The target is a Pseudomonadota protein of the redoxin superfamily.

Target sequence: MIARILTRFGIFLTLTAAFTVYAEDINKPLPACVLSTLNGGQTYDLQQFKGKVVYVDFWASWCGSCAKSFPYLNVLNDTYKDKGLQIIGINVDENVDDAKAFIESHPAQFSVAADASKQCATGFGVEAMPSTFLIDKKGIIRYVHLGFRAGETQDLEDKVAQLLAE

Starting binder: MIYTFKSTQDAIDHVERALDEGEPLSWRDLIMFLFQLRVILRDMDDLSEETREQIRDLIERLRRRLA

Folding the sequences together gives this model.
Amino acid sequence: MIARILTRFGIFLTLTAAFTVYAEDINKPLPACVLSTLNGGQTYDLQQFKGKVVYVDFWASWCGSCAKSFPYLNVLNDTYKDKGLQIIGINVDENVDDAKAFIESHPAQFSVAADASKQCATGFGVEAMPSTFLIDKKGIIRYVHLGFRAGETQDLEDKVAQLLAE
Amino acid sequence: MIYTFKSTQDAIDHVERALDEGEPLSWRDLIMFLFQLRVILRDMDDLSEETREQIRDLIERLRRRLA
Repeated sequence: MIARILTRFGIFLTLTAAFTVYAEDINKPLPACVLSTLNGGQTYDLQQFKGKVVYVDFWASWCGSCAKSFPYLNVLNDTYKDKGLQIIGINVDENVDDAKAFIESHPAQFSVAADASKQCATGFGVEAMPSTFLIDKKGIIRYVHLGFRAGETQDLEDKVAQLLAE
Repeated sequence: MIYTFKSTQDAIDHVERALDEGEPLSWRDLIMFLFQLRVILRDMDDLSEETREQIRDLIERLRRRLA
């Protein structure tokens, strides 16, 4: 009777509920992080964005919650890109074709970069997917946010606005 | 959690077994286990202190595997 209710729903509900409680203030310098474009041509370092607030979003093609975050990131990008915000979606797929297929289904209007080796993800201390890191104009990581849920978007935008005003 | 205690304990036991047996865990596996354990630790009000400490230990073991 009751057993058939329990088999599937905890995994989905647990994952969804968890995202609301995982924002933390931190104060850490940027790690060394060399990124490439998804096409593999150009490399760059996050240090080049000093003077801007940087919104780093670590994502993977196998991450359902990452798909849900992209429309929000597109709106945030449109609102703040001319006000000093740089959004960078860092992909951690080992196979770039998986990342490209994901982008075809979930278009990004913000910068997307590749971290196939996970060197950047390791340096940031990524412990959830997606993971958000907000970096101030001096290149200091100020906030980390684990996961994504639509109810958290105002808090993230408030953090962005706070950092932009500093 | 929304599920019964059995589901929470099953997650804890699964992660502990995987770590104790030295299973080759992918980066994806490590991230998913870390996230699940952090959810349990933060959302479950009625965990014993013994269980909380077990979870903290497992989180640290997983983090060492990510390093």

Every structure and every effect on binding below is a computed prediction, not a measurement.

## Step 1: R28K/R42E

Here R28K/R42E is examined, and predicted binding is essentially unaffected. On the binder's second helix, Lys28 rests against target Trp62 as arginine did. The pose shifts, and position 42 trades contact with target Val21 for Tyr22. Even with a charge reversal, the pair is tolerated. The starting design remains the incumbent.

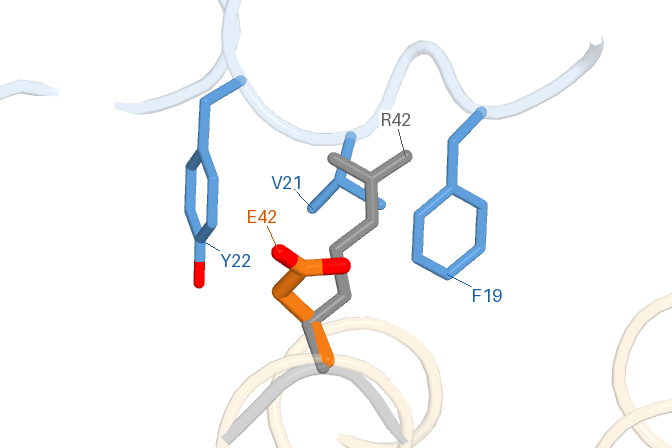
R42E near target Phe19, Val21 and Tyr22, with the old binder laid onto the new pose (old side chain gray, new orange, target residues blue). The close-ups each come from a single predicted structure, whose polar contacts are dashed; the discussion ignores those that don't recur across predictions.

## Step 2: F35Q

Relative to the incumbent, F35Q is predicted to favor complex formation. Phe35, on helix 2, lay against target Ala128. In a shifted pose, Gln35 hydrogen-bonds to the backbone of target Met129. Loops often leave backbone groups exposed, and an amide probably satisfies this one as a phenyl ring cannot. F35Q is carried forward.

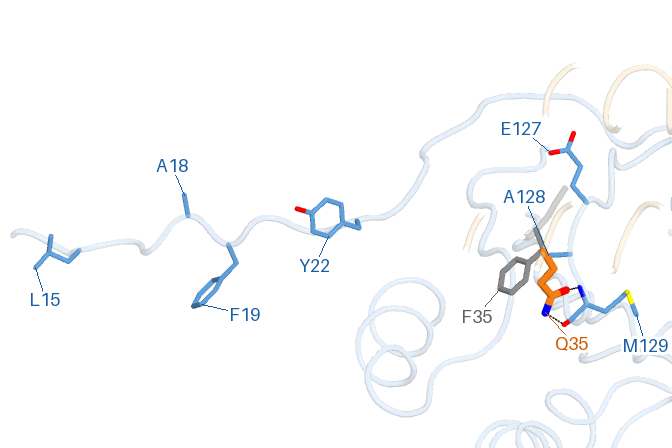
F35Q with target residues including Glu127, Ala128 and Met129.

## Step 3: W27Y

The computed effect of W27Y on binding is neutral. Trp27, on helix 2, spans target Trp62, Val92, Lys118, Ala121, Val126 and Met129. The smaller tyrosine keeps only Trp62, Val92 and Lys118, while the pose shifts and binder Gln35 meets target Ala128. A single aromatic ring seems to cover enough of this largely hydrophobic patch. The incumbent stands.

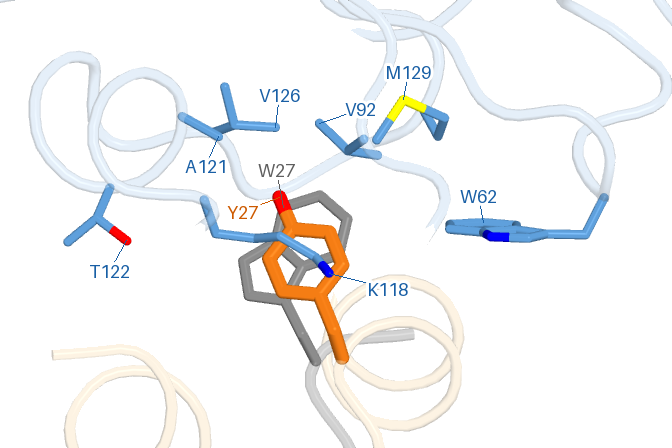
W27Y with target residues including Trp62, Val92, Lys118 and Met129.

## Step 4: M32V/R63A

With M32V/R63A, predicted binding weakens. Val32 keeps methionine's contact with target Trp62, and binder Gln35 gains one with target Ala128. On helix 3, however, Arg63 had a salt bridge to target Glu127, which alanine scarcely reaches. The lost charge pair is the likelier cause, though the mutations are not separated. Neither is kept.

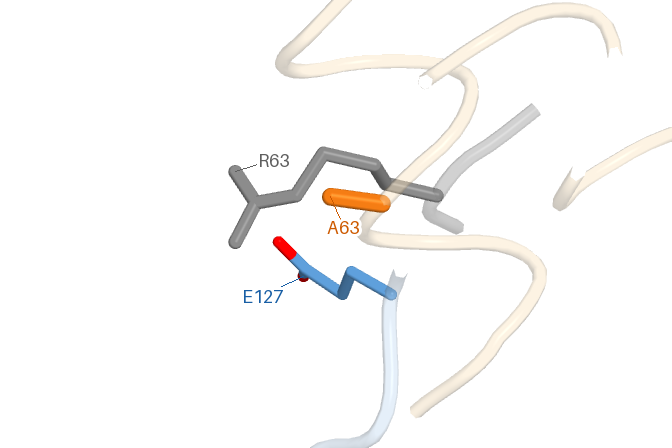
R63A beside target Glu127.

## Step 5: I31V/R38I

The I31V/R38I mutant is expected to bind about as well as the incumbent. Val31 holds target Glu127 and Ala128 but loses Met129. Ile38 still touches Glu127, without arginine's salt bridge. As the pose shifts, binder Gln35 gains contact with Ala128 and binder Arg63 loses its packing against Glu127. The bridge from position 38 appears dispensable in this combination. The incumbent stays.

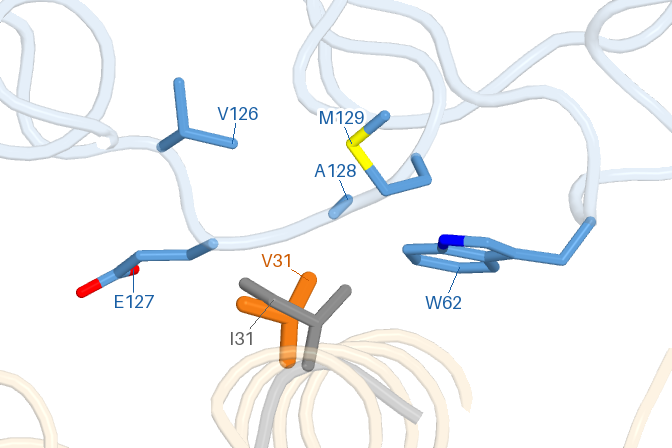
I31V with target residues including Glu127, Ala128 and Met129.

## Step 6: I31F

Here I31F is examined, and modelled binding is greatly diminished. Ile31 fits against target Glu127, Ala128 and Met129, whereas the mutant cannot be placed on the target reliably. Since valine was tolerated, the site plausibly suits a compact aliphatic group and lacks room for a ring. Ile31 is retained.

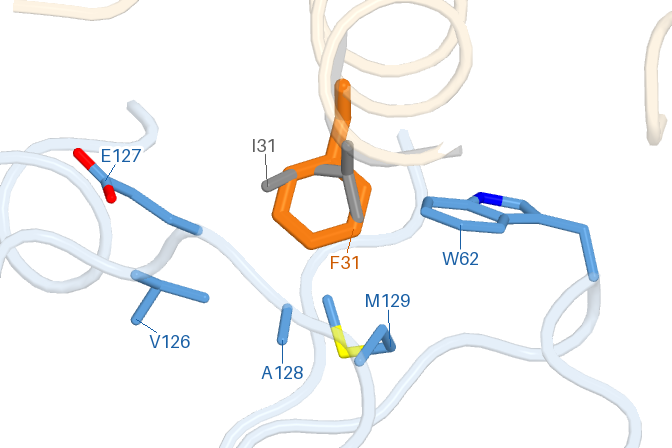
I31F with target residues including Glu127, Ala128 and Met129.

## Step 7: R38P

Relative to the incumbent, R38P is predicted to disfavor complex formation. The packing and salt bridge with target Glu127 vanish, and in a different pose Pro38 only grazes target Thr20 and Tyr22. Isoleucine also gave up that bridge without a net penalty, so proline's tendency to distort a helix is the better explanation. It is dropped.

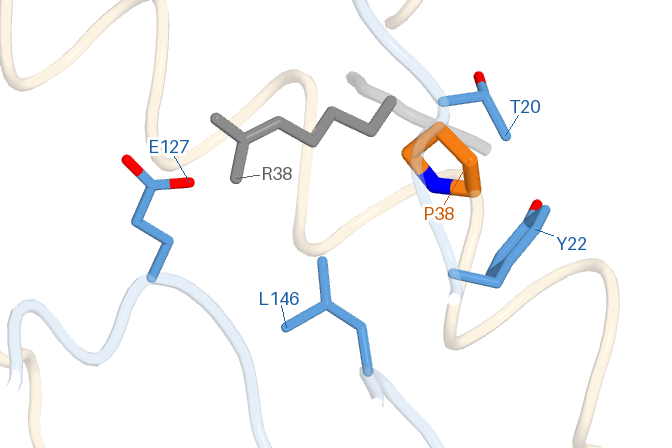
R38P with target Thr20, Tyr22, Glu127 and Leu146.

## Step 8: R63E

R63E is computed to be strongly unfavorable for binding. Arg63 lay along target Glu127 and paired with its charge; with glutamate there, no trustworthy arrangement of the complex emerges. Replacing attraction with repulsion is the likely reason, consistent with the decline when alanine occupied this position. The incumbent keeps Arg63.

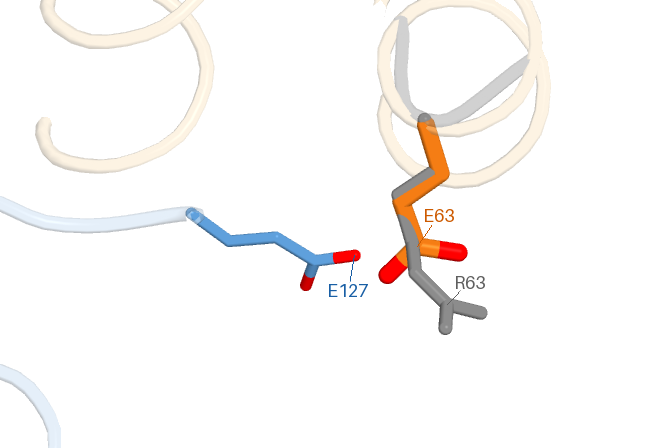
R63E beside target Glu127, with the variant laid onto the earlier design's pose.

## Step 9: L34F/R42K

With L34F/R42K, modelled binding weakens. Phe34 leans on target Glu127 as leucine did, and Lys42, like arginine, sits near the positive charge of target Arg149. The pose shifts, but these contacts do not explain the decline, and neither mutation can be singled out. Both are discarded.

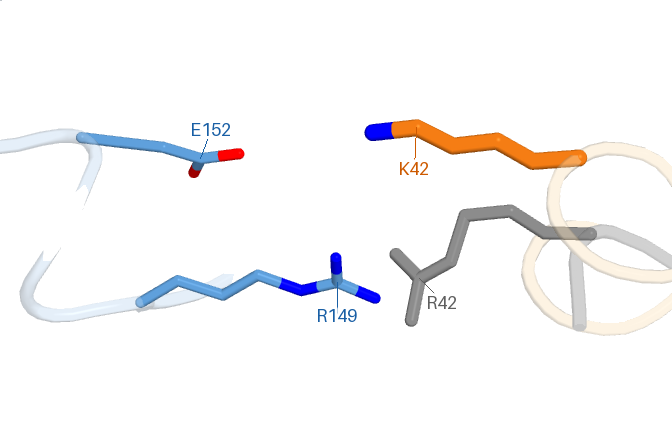
R42K near target Arg149 and Glu152.

## Step 10: M32E/R38H

The M32E/R38H mutant is expected to bind far more tightly than the incumbent. His38 replaces the salt bridge to target Glu127 with a hydrogen bond and also contacts Leu146 on a target strand. Glu32 largely withdraws from target Trp62. Binder Gln35 gains a backbone-to-backbone hydrogen bond with Glu127 and contact with Ala128, while binder Ile31 lets go of Met129.

Histidine may suit this spot because its compact ring offers both a polar nitrogen and a flat packing face. The gain belongs to the pair, however, and both mutations join F35Q in the incumbent.

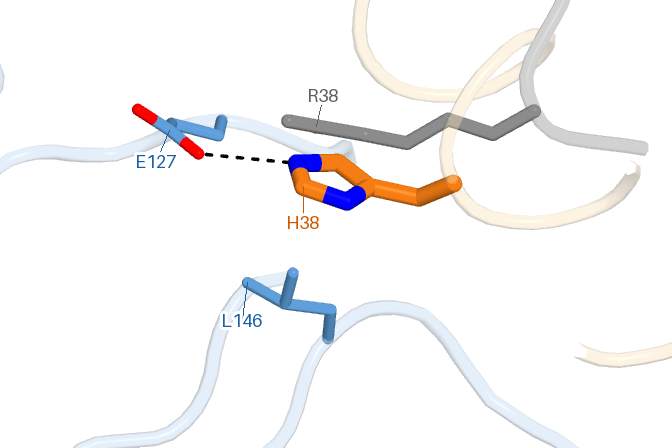
R38H with target Glu127 and Leu146.

## Step 11: W27D/R42N

Here W27D/R42N is examined, and predicted binding is diminished. Asp27 makes no lasting contact with the patch that tryptophan covered. In the incumbent, Arg42 touches target Thr20 and Tyr22, has a backbone hydrogen bond with Thr20, and forms a salt bridge to Glu152 despite nearby Arg149. Asn42 merely brushes Arg149, and the binder adopts a different pose. Either loss could be responsible, and neither mutation is kept.

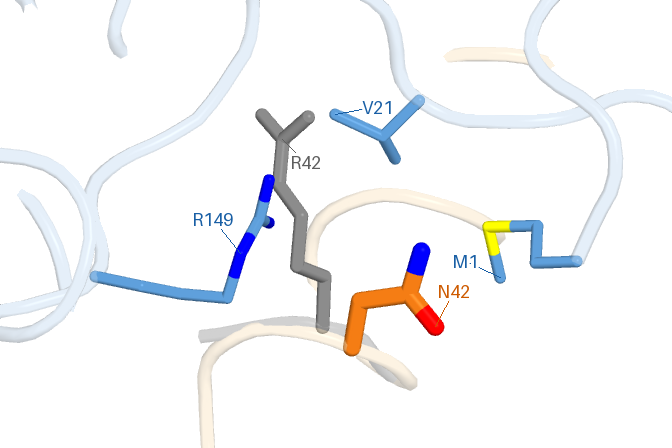
R42N with target Met1, Val21 and Arg149, the old binder laid onto the new pose.

## Step 12: R63Y

Relative to the incumbent, R63Y is predicted to strongly disfavor complex formation. Tyr63 still lies against target Glu127 but cannot form the salt bridge. Binder Gln35 loses its backbone hydrogen bond to Glu127, while binder His38 gains contact with target Tyr22. Together with the alanine and glutamate results, this suggests that position 63 needs positive charge and that bulk is no substitute. Arg63 stays.

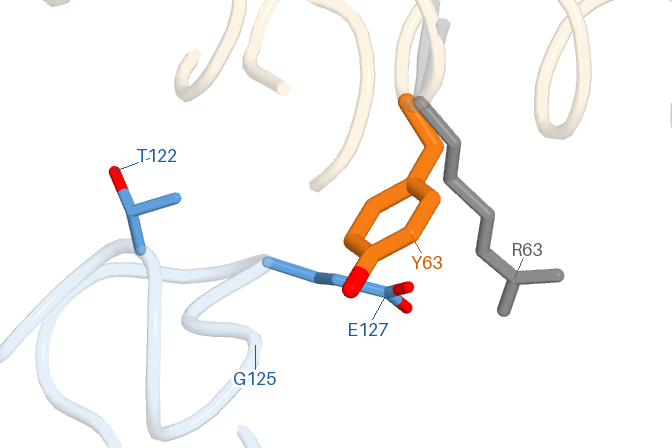
R63Y with target Thr122, Gly125 and Glu127.

## Step 13: W27Y/L34H

The computed effect of W27Y/L34H on binding is strongly unfavorable. Tyr27 loses target Val126 and Met129, while binder Ile31 picks up Trp62 and Met129. His34 keeps contact with target Glu127 and adds a hydrogen bond to its backbone. But the pose shifts, Gln35 loses its own backbone bond to Glu127, and His38 loses both its hydrogen bond and its contact with Leu146. The new bond seems to come at the expense of an established network. The incumbent stands.

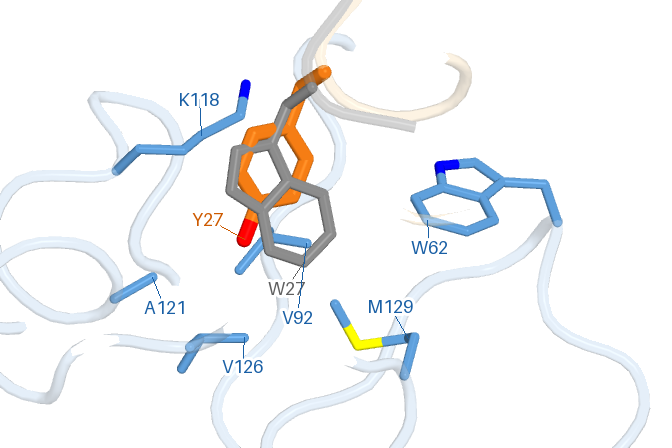
W27Y with target residues including Trp62, Val126 and Met129, the old binder laid onto the new pose.

## Step 14: W27Y

With W27Y alone, predicted binding holds steady. Tyr27 again keeps target Trp62, Val92 and Lys118 and gives up Val126 and Met129. Binder Ile31 gains contact with Trp62 and Met129, perhaps compensating. The bonds from Gln35 and His38 survive, which points to L34H, alone or in combination, as the source of the previous decline. Trp27 is retained.

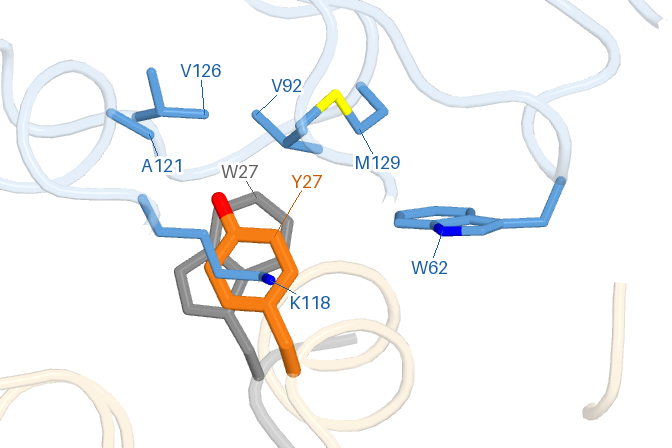
W27Y with target residues including Trp62, Val92, Lys118 and Met129.

## Step 15: E21R

The E21R mutant is expected to bind much as the incumbent does. Position 21 is on helix 1, where neither glutamate nor arginine has a persistent target contact. Although the pose shifts, reversing a charge away from the interface appears to matter little. The mutation is not adopted.

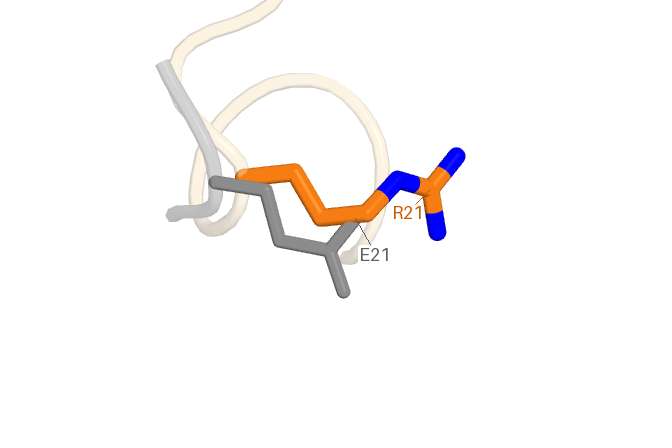
E21R, with no target residue close enough to be drawn.

## Step 16: L34M/L41E

Here L34M/L41E is examined, and modelled binding is about unchanged. Met34 keeps leucine's contact with target Glu127, and position 41 has no lasting target contact before or after. Binder Gln35 loses its backbone bond to Glu127, so that bond alone seems not to be decisive. Flexible methionine may fit where the rings tried at position 34 fit less well. The incumbent stays.

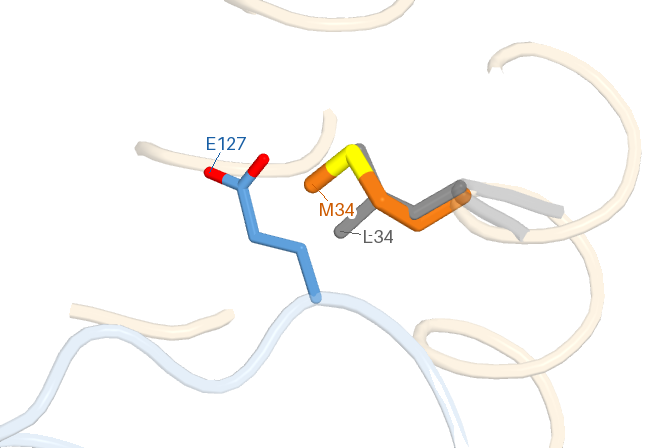
L34M beside target Glu127.

## Step 17: L34I/R63E

Relative to the incumbent, L34I/R63E is predicted to strongly disfavor complex formation. Ile34 hardly reaches target Glu127, and Glu63 puts a negative charge against it in place of the salt bridge. The pose shifts, Gln35 and His38 lose their hydrogen bonds to Glu127, and His38 leaves target Leu146. R63E was severely damaging alone in step 8 and could account for this, leaving isoleucine's share unknown. Neither is kept.

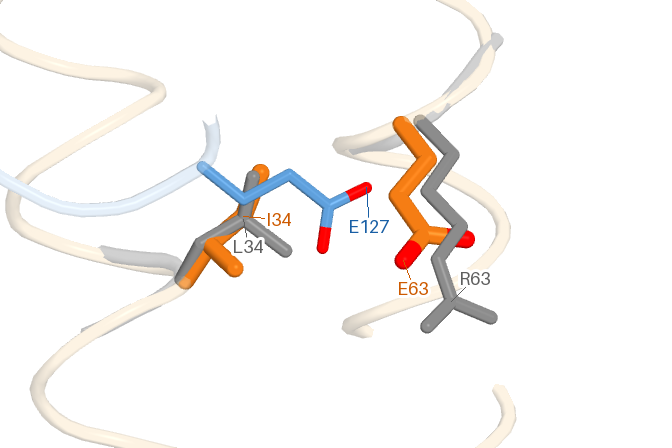
R63E and L34I beside target Glu127, the old binder laid onto the new pose.

## The final design

The best design is the step 10 incumbent, M32E/F35Q/R38H. It has a confidently modelled interface and is predicted to bind far better than the start.

Final binder: MIYTFKSTQDAIDHVERALDEGEPLSWRDLIEFLQQLHVILRDMDDLSEETREQIRDLIERLRRRLA

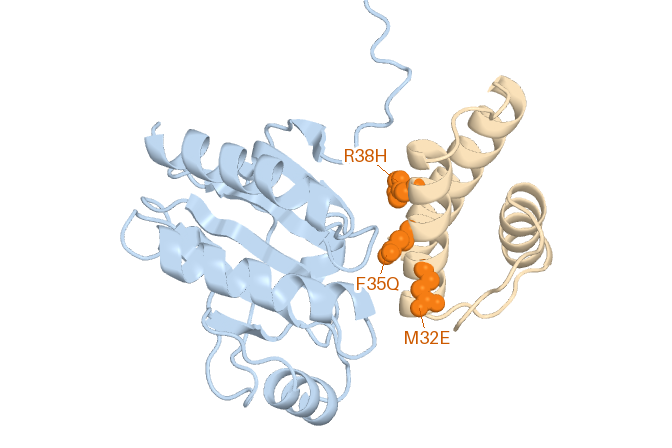
The whole final complex, with the target pale blue, the binder pale orange and side chains that differ from the start as orange spheres.

The predictions favor a binder built around the target's Val126 to Met129 loop, especially Glu127. On the binder, they favor arginine at 63 for a salt bridge to Glu127 and glutamine at 35 for a hydrogen bond to the Met129 backbone. Histidine at 38, reaching Glu127 and Leu146, is favored together with glutamate at 32.

For packing, they favor tryptophan or tyrosine at binder position 27 against target Trp62, Val92 and Lys118, a compact aliphatic residue at 31, and leucine or methionine at 34. At the edge, binder Arg42 and Asp43 pair with target Glu152 and Arg149 respectively, though their individual worth is not established.

The predictions argue against removing or reversing the positive charge at 63, phenylalanine at 31 and proline at 38. With less certainty, because they were tried only in pairs, they also discourage rings at 34 and aspartate at 27.